Interviewer: The target is a histidine-containing phosphotransfer protein from Brassicales.

Target sequence: MDALISQLQRQFRDYTISLYQQGFLDDQFTELKKLQDDGSPDFVAEVLTLFFEDCVKLISNMARSLDKTTGAVDFSQVGASVHQLKGSSSSVGAKRVKALCVSFKEYCEAKNYEGCVRCLQQVDIEYKALKTKLQDMFNLEKQIIQAGGRVPQVDIN

Starting minibinder: KKKKKKKKEAKGLLALFARLLRRLIDELEEVEDEEEQEELRARIDRILKFIARVVEQFADEDDDDE

Structure prediction before any mutation:
Amino acid sequence: MDALISQLQRQFRDYTISLYQQGFLDDQFTELKKLQDDGSPDFVAEVLTLFFEDCVKLISNMARSLDKTTGAVDFSQVGASVHQLKGSSSSVGAKRVKALCVSFKEYCEAKNYEGCVRCLQQVDIEYKALKTKLQDMFNLEKQIIQAGGRVPQVDIN
Amino acid sequence: KKKKKKKKEAKGLLALFARLLRRLIDELEEVEDEEEQEELRARIDRILKFIARVVEQFADEDDDDE
């Protein structure tokens, strides 16, 4: 049991560090984790679930606003959705998604349709990748707790 | 400068929660099924508790500015 806990804790540390090193997460994710305590033990996982739900809705809205078959492209509405996504991705530490939103906003301002479509496709790819990575991280946390261990603090530096 | 970044990040979280609340409240007004209504109300309540958590943390950070 103690050997299993130590192994799971090492896997969790290494995996978490790799997410920061690969740019999936930044230090705002660390700040989000500080809001979690024994009274709210699932806070981070639940907030991230809400973030991904928001991503789905915002991506759907932007796809409609970029759809030329239903009318003229509404770059103002796309820009509004990009702004909202930039804010939420920044607040949860979704570094790659936030970076795409910076480029996406520039394409919206320039009314660059092709750039907007490419950025939307990349946003869809990156939030799904992050979702999978975070699900794996949360599963390791569950395994540590189920083995009777404590989820360790991870020193990112 | 760190306080400005934390205020901006709290604002970002609160904006996310407000957007989701608006969507859930709108959905609650459209749904007739009692079981679905109860599920939507539970989600709304949970987000309100998250809002309170973020506001509480932000207020604690501001106390150091007196």
């Amino acid at each position: 049991m103690d050997a299993l806990i130590s192994q799971l804790q090492r896997q969790f540390r290494d995996y978490t560090i790799s997410l920061y090193q690969q740019g999936f997460l930044d230090d705002q994710f660390t700040e989000l984790k500080k809001l979690q305590d024994d009274g709210s033990p699932d806070f981070v996982a639940e907030v991230l679930t809400l973030f991904f739900e928001d991503c789905v809705k915002l991506i759907s809205n932007m796809a409609r606003s970029l759809d030329k078959t239903t009318g003229a492209v509404d770059f103002s509405q796309v820009g509004a959705s990009v702004h909202q996504l930039k804010g939420s991705s920044s607040s949860v530490g979704a570094k790659r998604v936030k970076a795409l939103c910076v480029s996406f906003k520039e394409y919206c301002e320039a009314k660059n349709y092709e750039g907007c479509v490419r950025c939307l496709q990349q946003v869809d790819i990156e939030y799904k990748a992050l979702k999978t990575k975070l699900q794996d991280m949360f599963n390791l946390e569950k395994q540590i707790i189920q083995a009777g261990g404590r989820v360790p603090q991870v020193d990112i530096n | 400068k760190k306080k400005k970044k934390k205020k901006k990040e709290a604002k970002g979280l609160l904006a996310l929660f407000a957007r989701l609340l608006r969507r859930l409240i709108d959905e609650l007004e459209e749904v007739e099924d009692e079981e679905e209504q109860e599920e939507l109300r539970a989600r709304i309540d949970r987000i309100l508790k998250f809002i309170a958590r973020v506001v509480e943390q932000f207020a604690d950070e501001d106390d150091d500015d007196e």

Designer: All structures and binding changes here are computational predictions, unconfirmed by measurement.

Interviewer: What does Leu13Ile do to the binder?

Designer: Predicted affinity decreases sharply. Leu13, in the first helix, rests against the target's Leu32 and Ser91, and with isoleucine the binder has no reliable placement. The two residues are equally large, so this spot seems sensitive to shape.

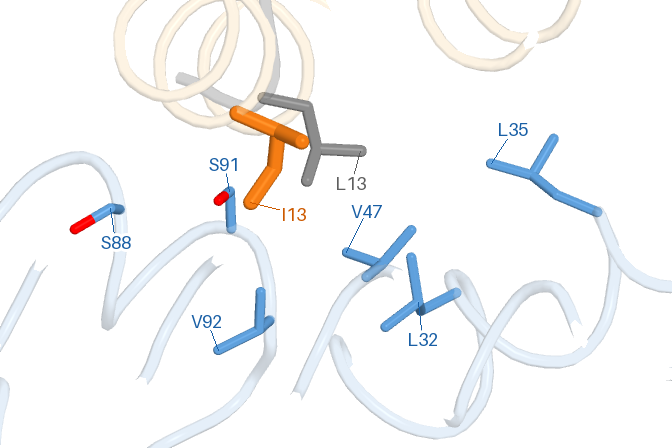
Leu13Ile overlaid on the earlier pose near target Leu32 and Ser91, with the old side chain gray, the new one orange and target residues blue. These views use one predicted model apiece and draw its polar contacts as dashes; the text counts only contacts that most of the models share.

Interviewer: And Leu16Arg with Arg23Trp?

Designer: Predicted binding is greatly reduced. Leu16 lies against target Phe51, Asp54 and Ser88, while Arg23 forms a salt bridge with Asp54 and touches Lys57. The variant finds no dependable pose. Either burying a charge or losing the bridge could be responsible.

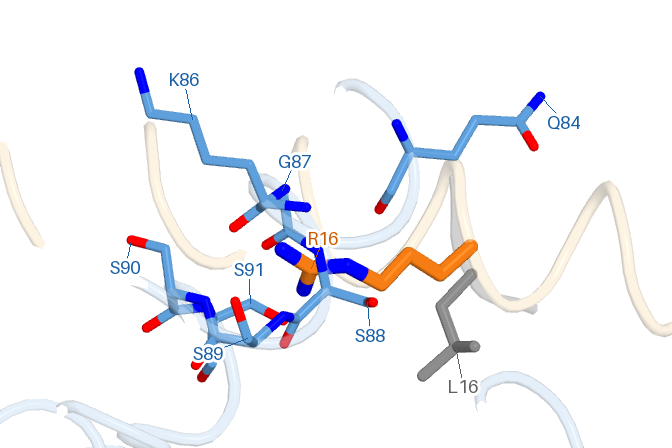
Leu16Arg overlaid on the earlier pose, near target Gln84 and Ser88.

Interviewer: What about Glu9Asp with Arg46Met?

Designer: The pair is predicted to be harmful. Asp9 keeps the contact with target Gln28. On the second helix, Met46 trades a salt bridge with target Glu46 for packing against it and target Leu50. The lost charge pair may matter, but so may the shorter reach at position 9.

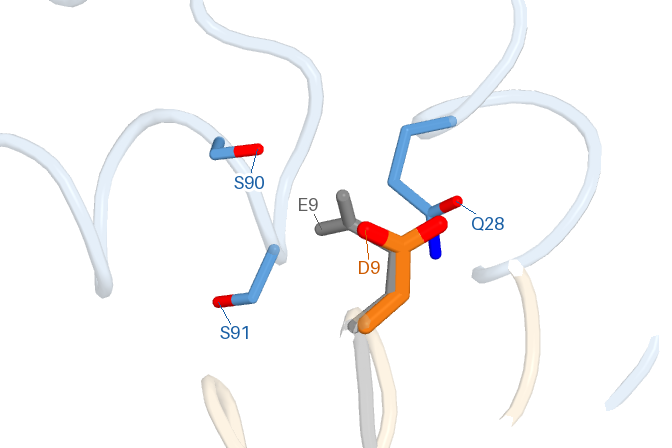
Glu9Asp beside target Gln28, Ser90 and Ser91.

Interviewer: How does Arg53Lys fare?

Designer: Predicted affinity increases, and this becomes the working design. Lysine keeps arginine's hydrogen bond to the target's Leu35 backbone, its salt bridge with Asp37 and its contact with Phe43. It adds packing against Leu35 and a hydrogen bond to Ser40, so the smaller charged tip may fit this loop better.

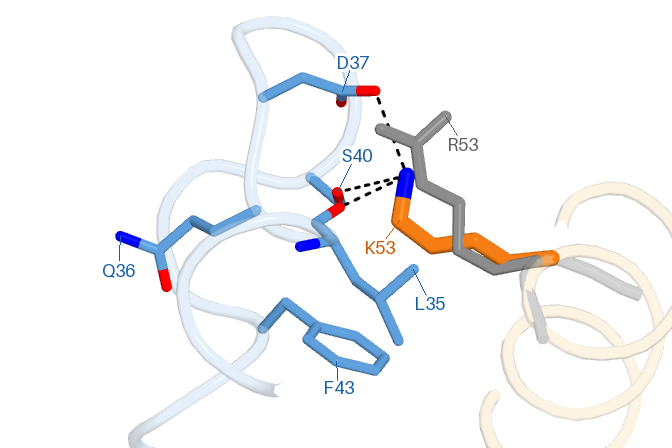
Arg53Lys among target Leu35, Asp37, Ser40 and Phe43.

Interviewer: What happens with Arg23Asp?

Designer: It is predicted to impair binding. The binder gives up a salt bridge with target Asp54 and gains one with Lys57. That looks an even trade, but it also puts a negative charge near Asp54, which probably prefers a positive partner.

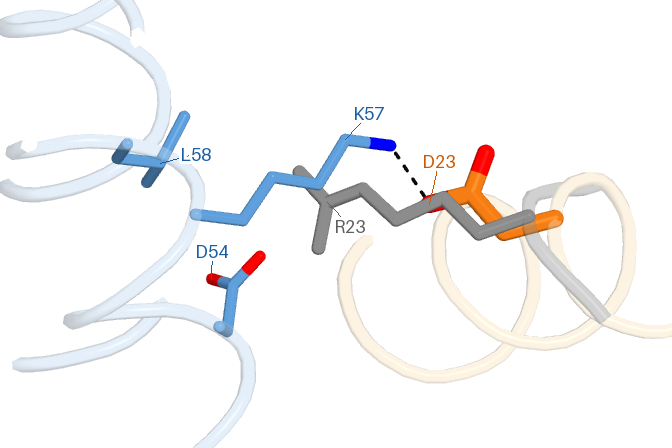
Arg23Asp near target Asp54 and Lys57.

Interviewer: And Glu9Ala?

Designer: Predicted binding is reduced. In the working design, Glu9 touches target Gln28 and hydrogen-bonds to Ser90 and the Ser91 backbone. Alanine only grazes Gln28 and Glu31, and the missing hydrogen bonds likely explain the loss.

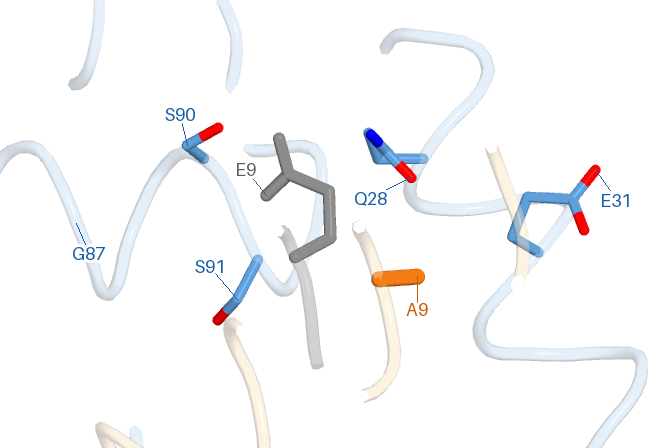
Glu9Ala with target Gln28, Glu31, Ser90 and Ser91.

Interviewer: What comes of Arg46Ile with Lys53Leu?

Designer: Together they are predicted to be strongly deleterious, and the pose becomes uncertain. They remove the salt bridges to target Glu46 and Asp37, along with the lysine's hydrogen bonds. Two hydrophobic residues may be a poor match for this acidic stretch, though neither can be blamed alone.

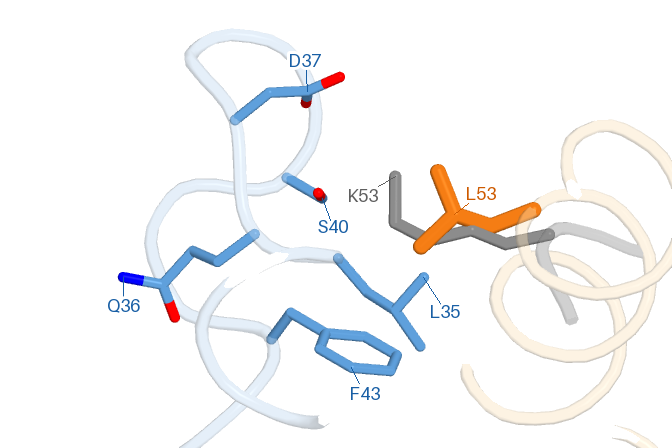
Lys53Leu near target Leu35, Asp37 and Ser40.

Interviewer: How about Gly12Ile?

Designer: Predicted affinity decreases a great deal. Gly12 just brushes target Gly87 and Ser91, whereas isoleucine presses on Ser90 and Ser91. Meanwhile binder Leu16 loses target Phe51 and Asp54, and binder Phe17 loses target Leu50. A side chain branching so near the backbone may push the helix out of its seat.

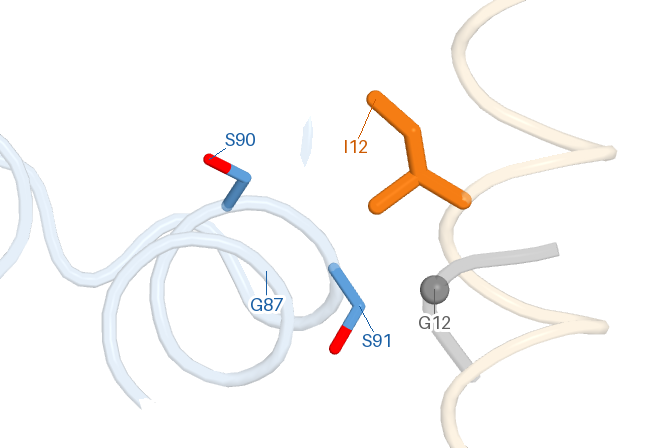
Gly12Ile against target Gly87, Ser90 and Ser91.

Interviewer: What does Leu13Phe do?

Designer: It is predicted to be very harmful. Leucine's fit against target Leu32 and Ser91 gives way to an unreliable pose. Considering isoleucine too, I infer that hydrophobicity is insufficient here and that the space suits leucine's particular outline.

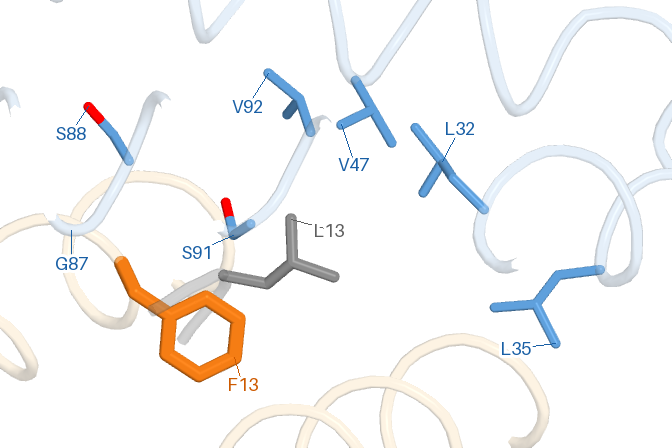
Leu13Phe near target Leu32, Val47 and Ser91.

Interviewer: And Arg19Val?

Designer: Predicted binding is reduced severely. Valine still touches target Gln84 but cannot make arginine's salt bridge with Asp54. Binder Leu16 also loses target Phe51 and Asp54, and Phe17 loses target Leu50. A new bridge from binder Glu27 to target Lys57 does not compensate, so Arg19 may help hold the whole helix in position.

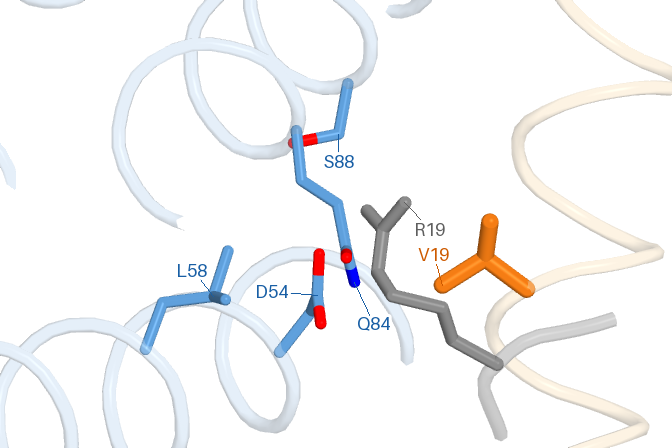
Arg19Val near target Asp54 and Gln84.

Interviewer: What about Leu16Phe with Phe50Leu?

Designer: The combination is predicted to improve binding, and both mutations enter the working design. Phe16 retains target Phe51, Asp54 and Ser88 and also reaches target Leu50. The binder's smaller residue 50 keeps target Phe43 and Glu46 but releases Val47 and Leu50. Binder Glu9 gains a hydrogen bond to target Gln28, while Lys53 leaves target Leu35. Moving the ring between helices may cover the hydrophobic patch better, but the credit belongs to the pair.

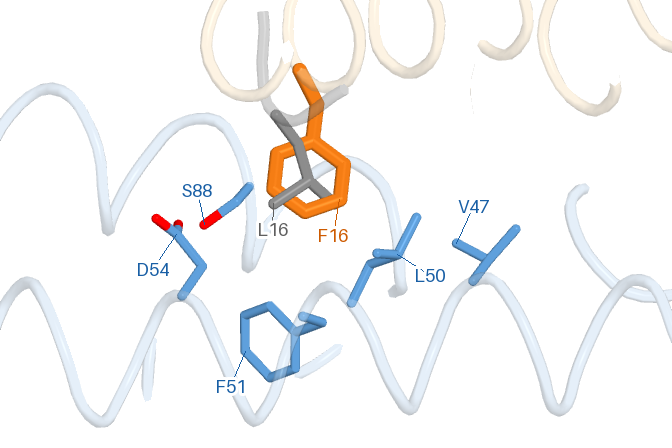
Leu16Phe among target Leu50, Phe51, Asp54 and Ser88.

Interviewer: How do Lys6Phe and Lys53Ala fare together?

Designer: They are predicted to be neutral, so the working design stays. Position 6 touches target Leu35 with either residue. Lys53, which by now only rests on target Ser40, becomes an alanine against Phe43. The lysine seems dispensable in this setting.

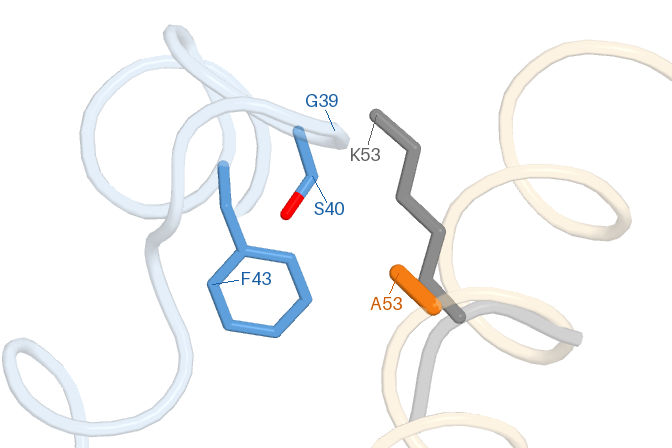
Lys53Ala near target Gly39, Ser40 and Phe43.

Interviewer: And Arg46His with Leu50Lys?

Designer: Predicted affinity decreases. The binder adopts a different pose, with His46 hydrogen-bonding to the target's Gly39 backbone instead of pairing with Glu46. Lys50 still touches target Phe43 and takes up the contacts with Leu35, Asp37 and Ser40 that Lys53 once made. These new polar contacts apparently fail to make up for the earlier arrangement.

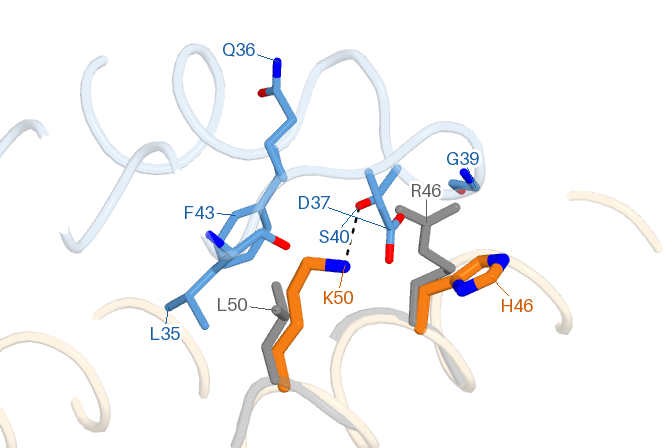
Leu50Lys and Arg46His near target Leu35, Asp37, Gly39 and Ser40, with the old binder overlaid on the new pose.

Interviewer: What happens with Phe17Ala and Leu50Phe?

Designer: They are predicted to impair binding badly, leaving no trustworthy pose. Alanine removes the ring covering target Val47 and Leu50, and phenylalanine replaces the leucine beside target Phe43 and Glu46. Earlier designs tolerate Phe50, which casts suspicion on Phe17Ala, but those designs lack Phe16, so crowding is also possible.

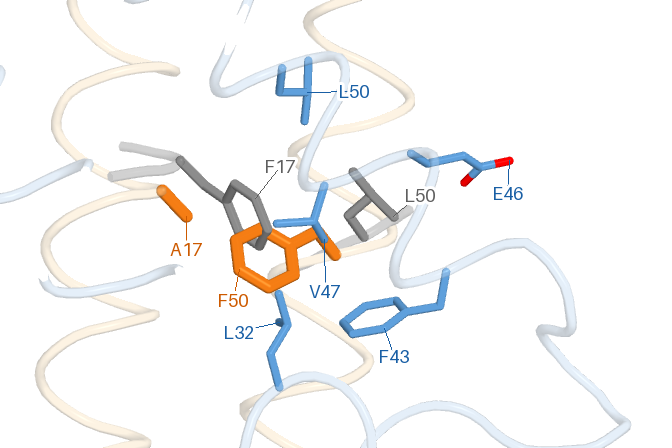
Leu50Phe and Phe17Ala near target Phe43, Glu46, Val47 and Leu50.

Interviewer: What about Gly12Leu with Lys53Ala?

Designer: Predicted binding is improved, and both join the working design. Leu12 gives up glycine's backbone hydrogen bond to target Ser91 but nestles against Gln28, Ser90 and Ser91. Ala53 again exchanges target Ser40 for Phe43. Since Lys53Ala appears in a neutral pair, Leu12 is the likelier contributor, though it is never tested alone. Leucine branches farther out than isoleucine, which may explain their different results, but the surrounding binder has changed too.

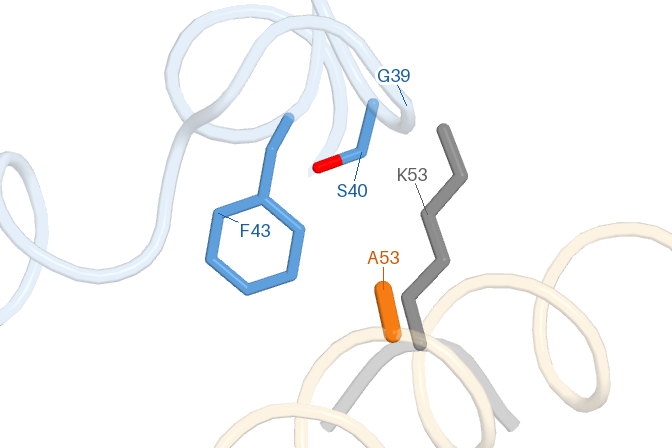
Lys53Ala beside target Ser40 and Phe43.

Interviewer: And Arg43Lys?

Designer: Predicted binding is essentially unchanged, so Arg43 stays. Both residues form a salt bridge with target Glu53, suggesting that positive charge matters more here than the shape carrying it.

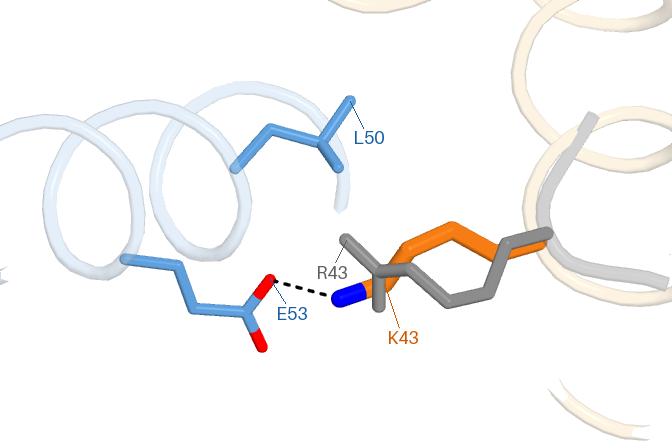
Arg43Lys near target Leu50 and Glu53.

Interviewer: Which design comes out best overall?

Designer: The one carrying Gly12Leu, Leu16Phe, Phe50Leu and Arg53Ala, the last by way of lysine. Its modelled interface is confident, and its predicted binding is far better than at the start.

Final sequence: KKKKKKKKEAKLLLAFFARLLRRLIDELEEVEDEEEQEELRARIDRILKLIAAVVEQFADEDDDDE

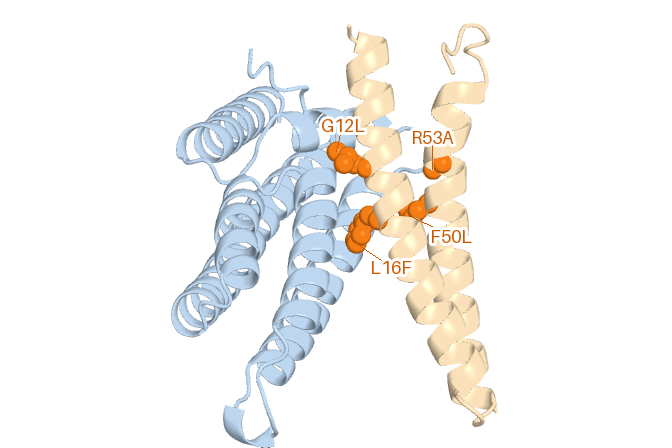
The final complex, with the target pale blue, the binder pale orange and side chains that differ from the start as orange spheres.

Interviewer: What does this target want from a binder?

Designer: The predictions favor a closely fitted hydrophobic center on the first helix. Leu13 meets target Leu32, Phe43 and Ser91, while Phe16 and Phe17 cover target Val47, Leu50 and Phe51 between them. Leucine at binder position 12 suits the space by target Ser90 and Ser91. On the second helix, leucine at 50 and alanine at 53 sit against target Phe43, each favored as part of a pair of mutations.

Around that center, the predictions favor long charged side chains: Arg19 and Arg23 for target Asp54, arginine or lysine at 43 for target Glu53, and Glu9 for hydrogen bonding near target Gln28. They argue against isoleucine at 12, isoleucine or phenylalanine at 13, and removing the positive charges facing Asp54. With less certainty, because the mutations come in pairs, they also discourage a charge at 16 or 50, a small residue at 17 and replacing Arg46.